Designing a minibinder for a bacterial HEPN domain protein

This site on a bacterial HEPN domain-containing protein poses a problem of mixed chemistry. Acidic and basic side chains lie close together across its helices and loops, with a few nonpolar and aromatic groups among them. A binder must fit this surface while making up for the water it strips from polar groups.

Target sequence: MTTREDNPQDWFLFGADRLRGADVLFQAQGVTYLGIEALHEAVERYLKGYLVSKEQKLERTHDLARLLERAMAFDDGFEPYTLLADDLTQRFRAQHYPGGDLTDVGADYEALRKKAGDLIDLILKLTPQKHSK

Starting binder, 73 residues: FEGMTPERRAKQIAYPEAQIVKLTAQIRDLKRQLEEAPDTEENAEFIAYTKEALAEAQRNLANVKADLRELLS

Predicted structure:
Amino acid sequence: MTTREDNPQDWFLFGADRLRGADVLFQAQGVTYLGIEALHEAVERYLKGYLVSKEQKLERTHDLARLLERAMAFDDGFEPYTLLADDLTQRFRAQHYPGGDLTDVGADYEALRKKAGDLIDLILKLTPQKHSK
Amino acid sequence: FEGMTPERRAKQIAYPEAQIVKLTAQIRDLKRQLEEAPDTEENAEFIAYTKEALAEAQRNLANVKADLRELLS
């Protein structure tokens, strides 16, 4: 099956893959920097899929706060996730190259993961699957 | 306009305003990091990554400002 940038469900497919990867890493090893990256990549792809579902042109960014801002134009339900978006983006960047502060990158991961899951659930609720099957 | 309460409009404005402050500070810090980094083979990947992060932050700042101008118009 060929995936398409203008298909929200294909973005969700890639997001779900990253989320599963983050969960497997956590189950096997606890908090890891790769797990933080995978969680960020999952949320990014779900937000991009949501924006595509609103016929928005995507911007080249990893900044979840920017993506969330654009989503908030369509639904107030995104407002509770502004701190998550900032936090996860900062953690993502801090572990990418030496020079970042790693002290709190893995802190409270289970709460972070739960909040990210709630955001993903909201995105899926607001983006009904097109007629299939 | 229609269907947007004053409270929702205030929230829609407050978040991009906060993002502009954050992005402006981030751009300043990234520029400082590039100025301070020795131009060596050891730092080449850090420099390339930091340049890309700066370009991203600059694009995001321009786009956030454009969105805010539309909201205020």

All structures and binding effects here are computed, and only experiments could confirm them. Each design makes one or two changes to the reference, the best binder so far, which is initially the starting sequence.

1. Binder V64, in helix 2, rests against target R66. How does V64S fare? Prediction: The change is harmless but brings no clear gain, so it is not kept. Serine hydrogen-bonds to target R66 and E69, while binder P16 loses its contact with E69. The new polar bonds may simply offset the lost packing.

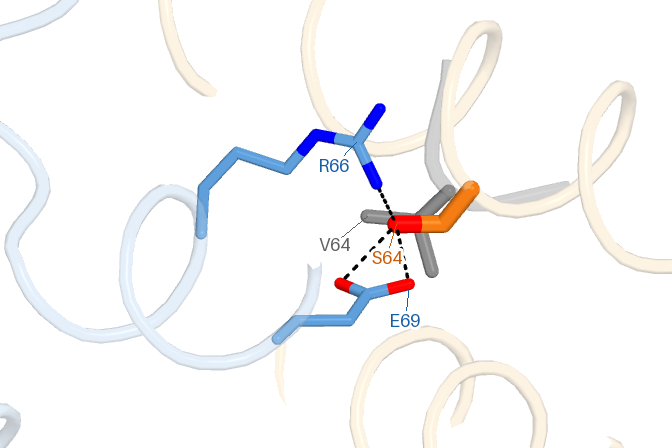
V64S beside target R66 and E69, with the old side chain gray, the new one orange and target residues blue. Here and below, any dashes link polar atoms that lie close in one sampled model; the text goes by what most predictions agree on, which may be fewer bonds.

2. Binder R8, in helix 1, hydrogen-bonds to the backbone of target A73 and lies against D76, forming a salt bridge. Binder Y49, in helix 2, packs against target H96 and Y97. What do R8E and Y49E do together? Prediction: The design ranks far lower, with no reliable binding pose. A glutamate near target D76 could be repelled, and the other removes an aromatic surface, but their effects cannot be separated.

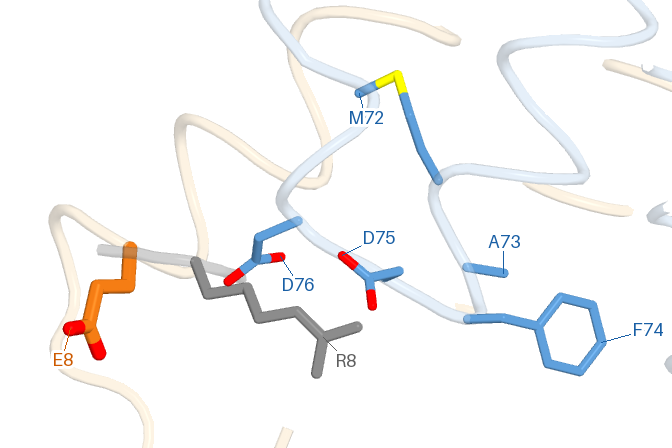
R8E overlaid on the reference pose, near target A73, D75 and D76.

3. Binder Q12, in helix 1, hydrogen-bonds to the backbone of target M72. What is the effect of Q12L? Prediction: The effect is positive, and this design becomes the reference. Leucine packs against M72, probably a good nonpolar match for methionine. Binder R8 now bonds to the M72 backbone but gives up its salt bridge to target D76, and binder E56 loses a bond to the target D63 backbone.

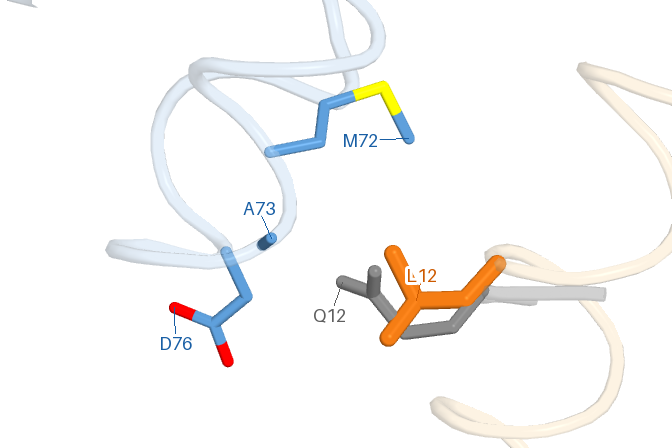
Q12L with target M72, A73 and D76.

4. In the reference, binder Q19 of helix 1 touches target A65 and hydrogen-bonds to E69 and the R66 backbone. How does Q19R compare? Prediction: It ranks lower. Arginine keeps the A65 contact and forms a salt bridge with target D63, but both glutamine hydrogen bonds disappear, as does binder Y15's contact with A65. The new charge pair apparently does not repay these losses.

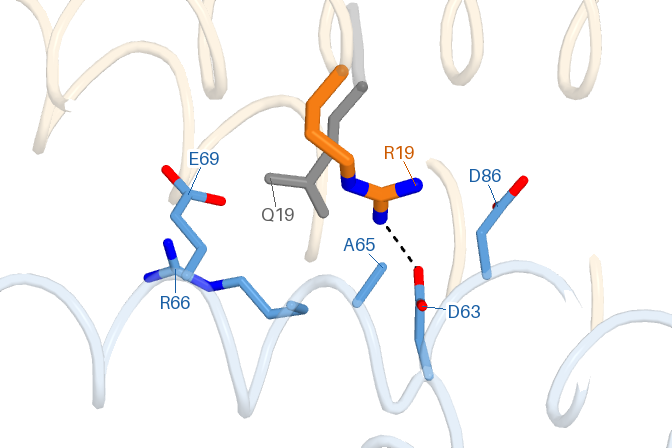
Q19R among target D63, A65, R66 and E69.

5. Binder R8 now bonds to the target M72 backbone and lies against D76. What follows from R8S? Prediction: The effect is strongly negative, and no dependable complex emerges. Serine is probably too short to reach these partners. Losing this arginine is thus costly by itself, even when it makes no salt bridge.

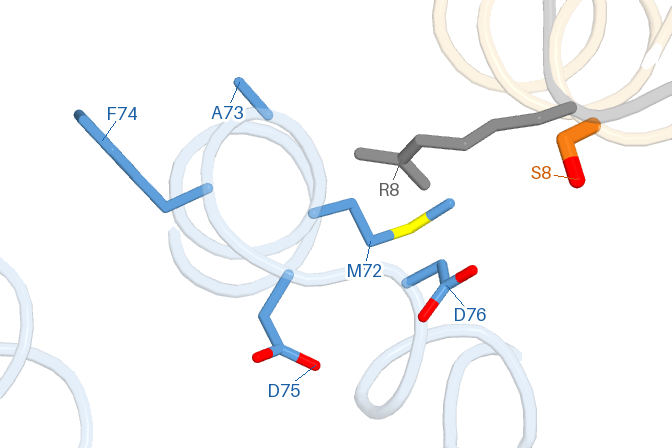
R8S overlaid on the reference pose, near target M72, A73 and D76.

6. Binder Q19 contacts target A65, R66 and E69. What happens with Q19A? Prediction: The design is expected to bind more weakly. Alanine makes no lasting target contact, and binder Y15 again loses target A65, although binder R8 regains its salt bridge. Both replacements for Q19 remove its hydrogen bonds, suggesting that the amide is useful in this reference.

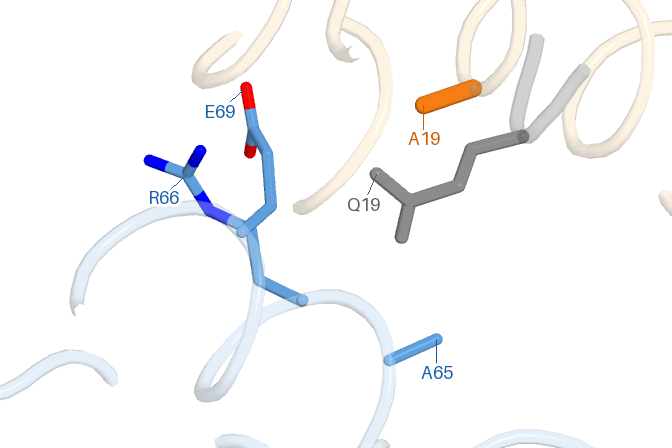
Q19A with target A65, R66 and E69.

7. Binder K22, in helix 1, forms a salt bridge with target D86. Binder R59, in helix 2, bonds to the backbone of target R60, close to its like charge. How do K22Y and R59A fare together? Prediction: The pair ranks much lower and has no convincing pose. Losing the salt bridge, the backbone bond or both could be responsible.

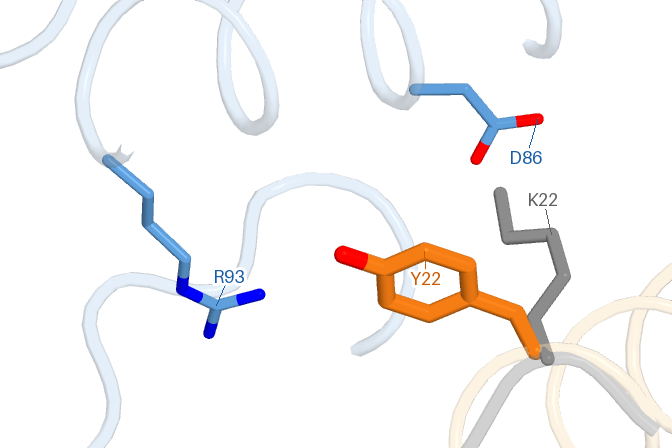
K22Y overlaid on the reference pose, near target D86 and R93.

8. Binder R59 holds the target R60 backbone, with the two positive side chains near each other. What does R59Y do alone? Prediction: It is very harmful, leaving the binder's placement uncertain. The arginine's backbone bond may be worth more than any repulsion costs, and tyrosine may be unable to reproduce it.

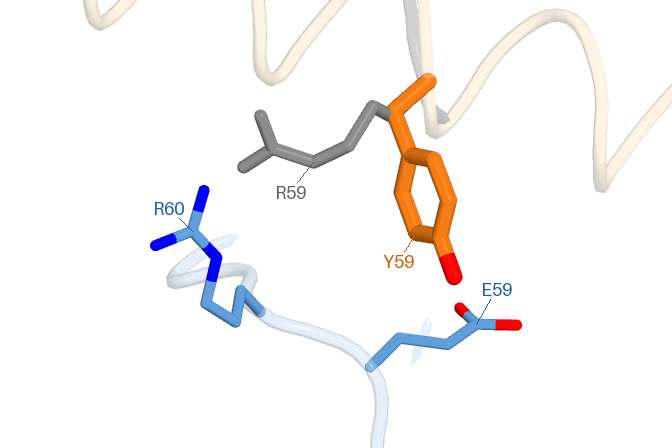
R59Y overlaid on the reference pose, beside target E59 and R60.

9. Binder E56, in helix 2, packs against target T61, hydrogen-bonds to it and to the H62 backbone, and forms a salt bridge with R93. How does E56F rank? Prediction: Far lower, without a reliable pose. Phenylalanine cannot supply these polar bonds and would probably cover loop groups that need partners.

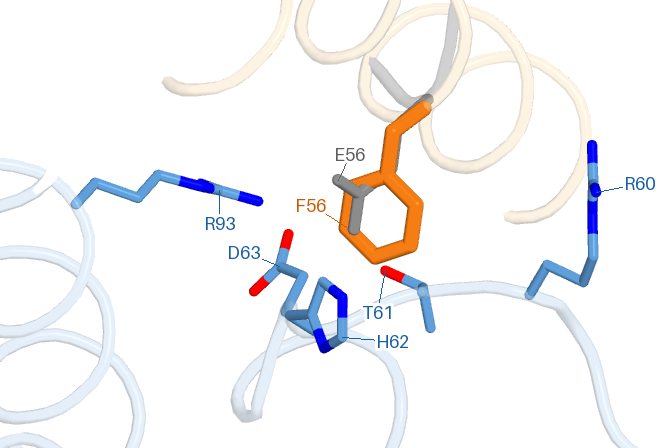
E56F overlaid on the reference pose, near target T61, H62 and R93.

10. Binder N63, in helix 2, touches and hydrogen-bonds to target E59. What is expected of N63W? Prediction: The effect is strongly negative, and the binder finds no well-defined position. The large indole ring may fit poorly where a small amide meets the target loop.

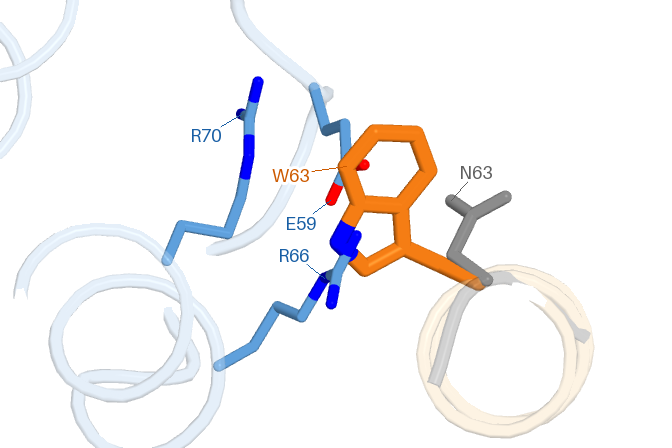
N63W overlaid on the reference pose, near target E59, R66 and R70.

11. Binder E56 engages target T61, H62 and R93. How does the smaller nonpolar side chain of E56I do? Prediction: It ranks far below the reference, with no trustworthy pose. Since isoleucine fares as poorly as phenylalanine, the missing carboxylate is a likelier cause than ring size.

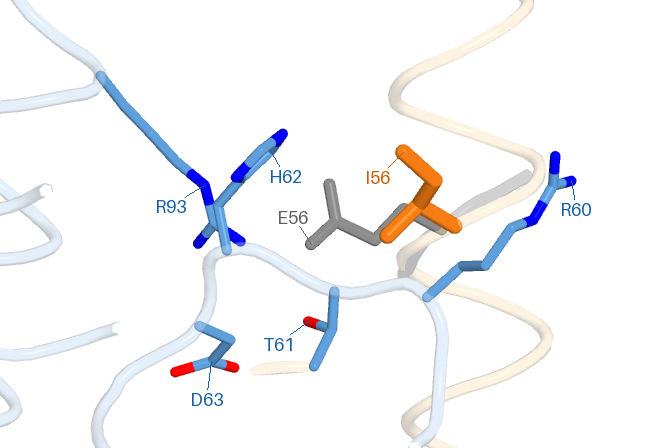
E56I overlaid on the reference pose, near target T61, H62 and R93.

12. Binder E56 accepts hydrogen bonds from the target loop and pairs with target R93. What does E56R bring? Prediction: It is highly harmful, and the mode of binding is unresolved. Arginine is polar, but it donates hydrogen bonds where the loop seems to need an acceptor, and it would put positive charge near R93.

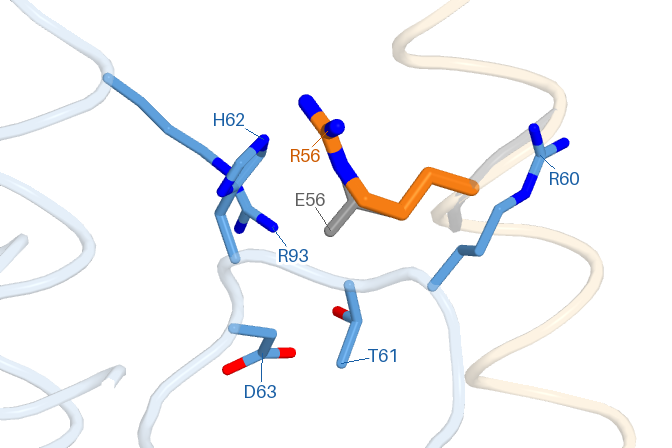
E56R overlaid on the reference pose, near target T61, H62 and R93.

13. Binder Y15, in helix 1, lies across target A65, E69, M72 and T82, while binder V64 now touches E69. What comes of Y15H with V64Q? Prediction: The design is expected to bind much more weakly. Histidine touches only target M72 and E79, glutamine hydrogen-bonds to target R66, and binder Q19 loses its contacts with A65 and R66. Shrinking the broad tyrosine contact is a plausible cause, though V64Q may contribute.

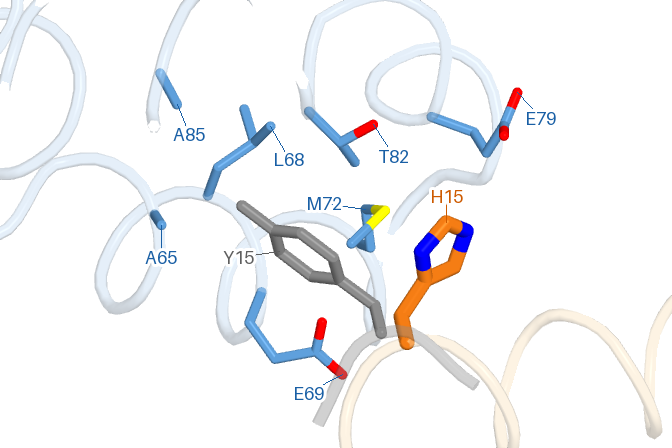
Y15H among target A65, E69, M72, E79 and T82.

14. Binder E56 sits against target T61, with bonds to the loop and R93. How does E56K compare? Prediction: It ranks much lower. The binder adopts a different pose, in which lysine touches target T82 and forms a salt bridge with D86. Like the other replacements here, lysine probably cannot take over the carboxylate's bonds to the loop.

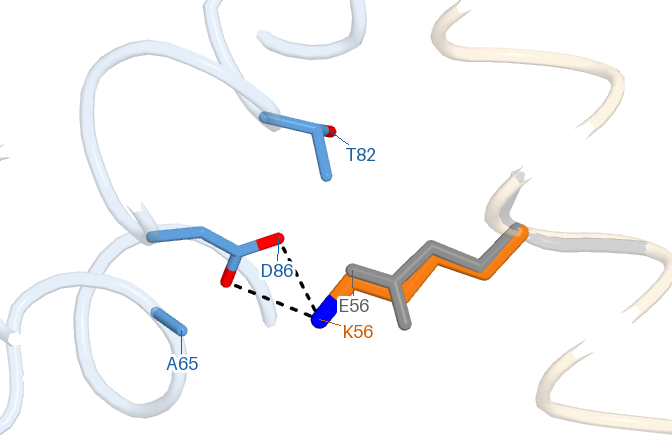
E56K near target A65, T82 and D86, with the old binder overlaid on the new pose.

15. Binder F46, in helix 2, packs against target Y97. What is the effect of F46L? Prediction: It is strongly negative, and no credible complex forms. Leucine is still nonpolar, so the ring's size or flat shape may matter, either against Y97 or within the binder's own fold.

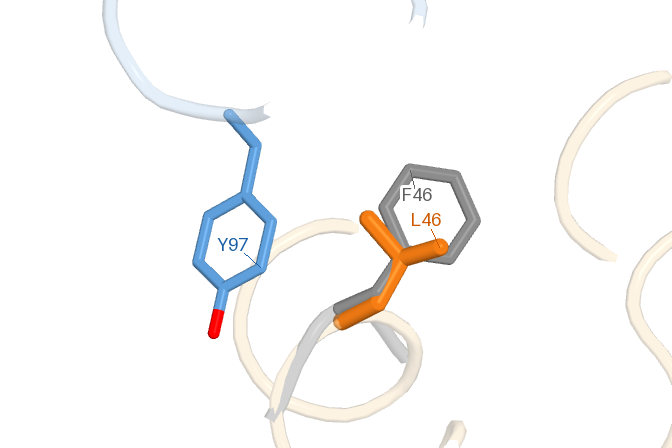
F46L overlaid on the reference pose, beside target Y97.

16. Binder D67, in helix 2, forms a salt bridge with target R66 and lies near the like charge of E69. How does D67Y fare? Prediction: The design ranks far lower and lacks a reliable pose. Losing the salt bridge and adding bulk probably outweigh any relief from repulsion.

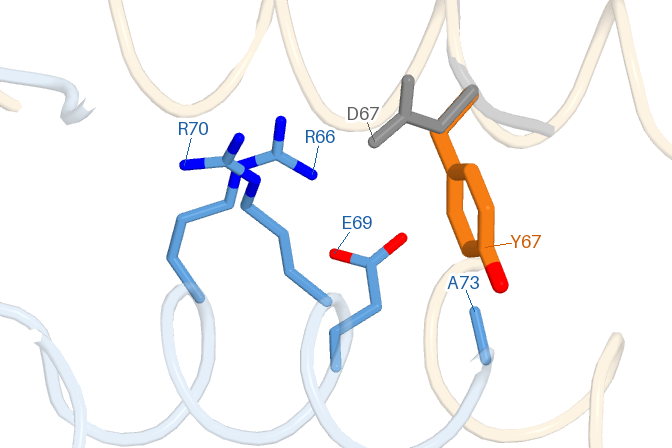
D67Y overlaid on the reference pose, near target R66, E69 and R70.

17. Binder P16, in helix 1, and V64, in helix 2, both rest against target E69. What do P16H and V64T do together? Prediction: The design is expected to bind more tightly and becomes the reference. Both new residues keep the packing and hydrogen-bond to E69, and threonine also bonds to target R66. Binder E56 regains the target D63 backbone, while binder Y15 and Q19 lose target A65. Adding polar bonds while preserving packing may explain the gain, but neither change is tested alone.

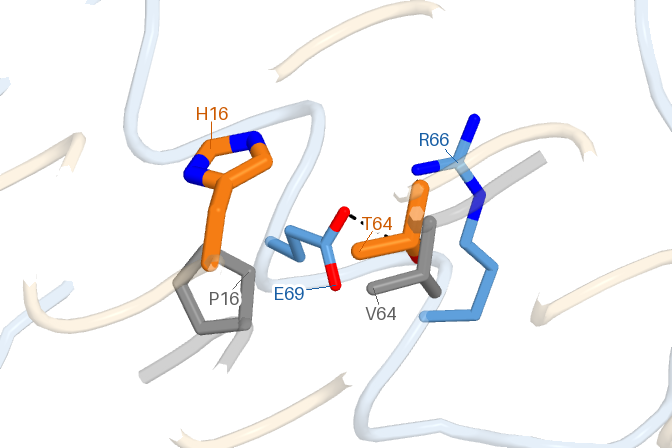
P16H and V64T with target R66 and E69.

18. Binder T50, in helix 2, has no persistent contact with the target. What does T50K do? Prediction: It is helpful, and this design becomes the reference. Lysine makes no persistent contact either. Binder E45 now bonds to target Y97 through its backbone instead of its side chain, and binder E56 loses its salt bridge to target R93. These shifts do not clearly explain the gain.

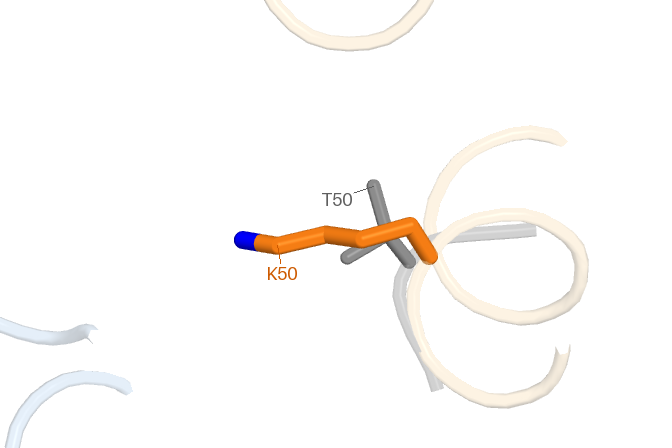
T50K, with no target residue close enough to be drawn.

19. Binder Y49 packs against target H96 and Y97. How does Y49H compare? Prediction: It ranks about level with the reference and is not carried forward. Histidine keeps the Y97 contact and loses H96, suggesting that a smaller ring suffices here.

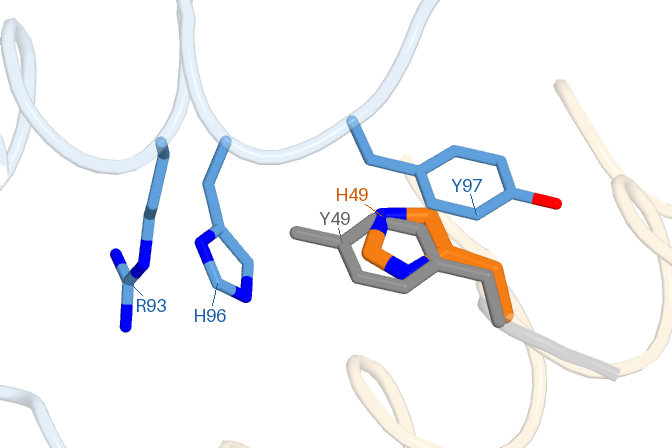
Y49H with target R93, H96 and Y97.

The best binder overall is design 18, which carries Q12L, P16H, T50K and V64T. It ranks far higher than the start, and its interface is predicted with confidence.

Final binder: FEGMTPERRAKLIAYHEAQIVKLTAQIRDLKRQLEEAPDTEENAEFIAYKKEALAEAQRNLANTKADLRELLS

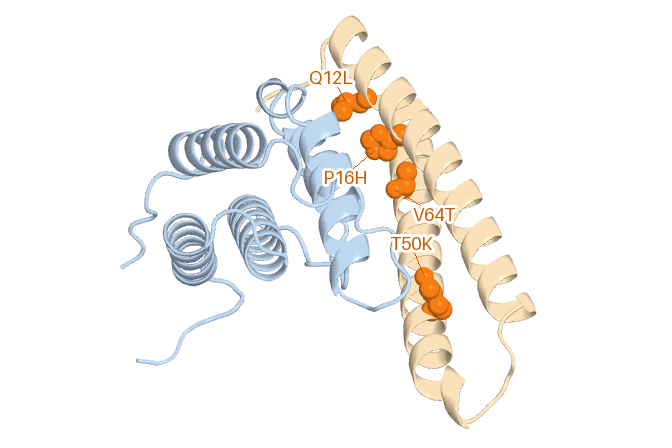
The whole final complex, with the target pale blue, the binder pale orange and side chains that differ from the start as orange spheres.

Along the target's helices, the predictions favor leucine at binder position 12 against target M72, with the broad ring of binder Y15 alongside and the long arginine at binder position 8 reaching the backbone of target M72 and A73. Around target R66 and E69, they favor side chains that both pack and hydrogen-bond, as binder H16 and T64 do in combination, plus the negative charge of binder D67. Binder K22 pairs with target D86, though its contribution is not isolated. Glutamine is preferred to arginine or alanine at binder position 19, although it is not among the final design's contacts.

At the target loop from E59 to D63, the predictions favor a carboxylate at binder position 56, arginine at 59 and a small amide at 63. The loop bonds of E56 seem more important than its salt bridge, which the final design lacks. Near target Y97, they favor phenylalanine at binder position 46 and either tyrosine or histidine at 49. Lysine at 50 is favored for reasons that remain unclear.

The predictions argue against nonpolar or positive side chains at binder position 56, bulky aromatic rings at 59, 63 or 67, and smaller side chains at 8 or 46. Neither a new salt bridge nor the removal of a nearby like charge is enough to expect tighter binding if existing polar bonds are lost in exchange.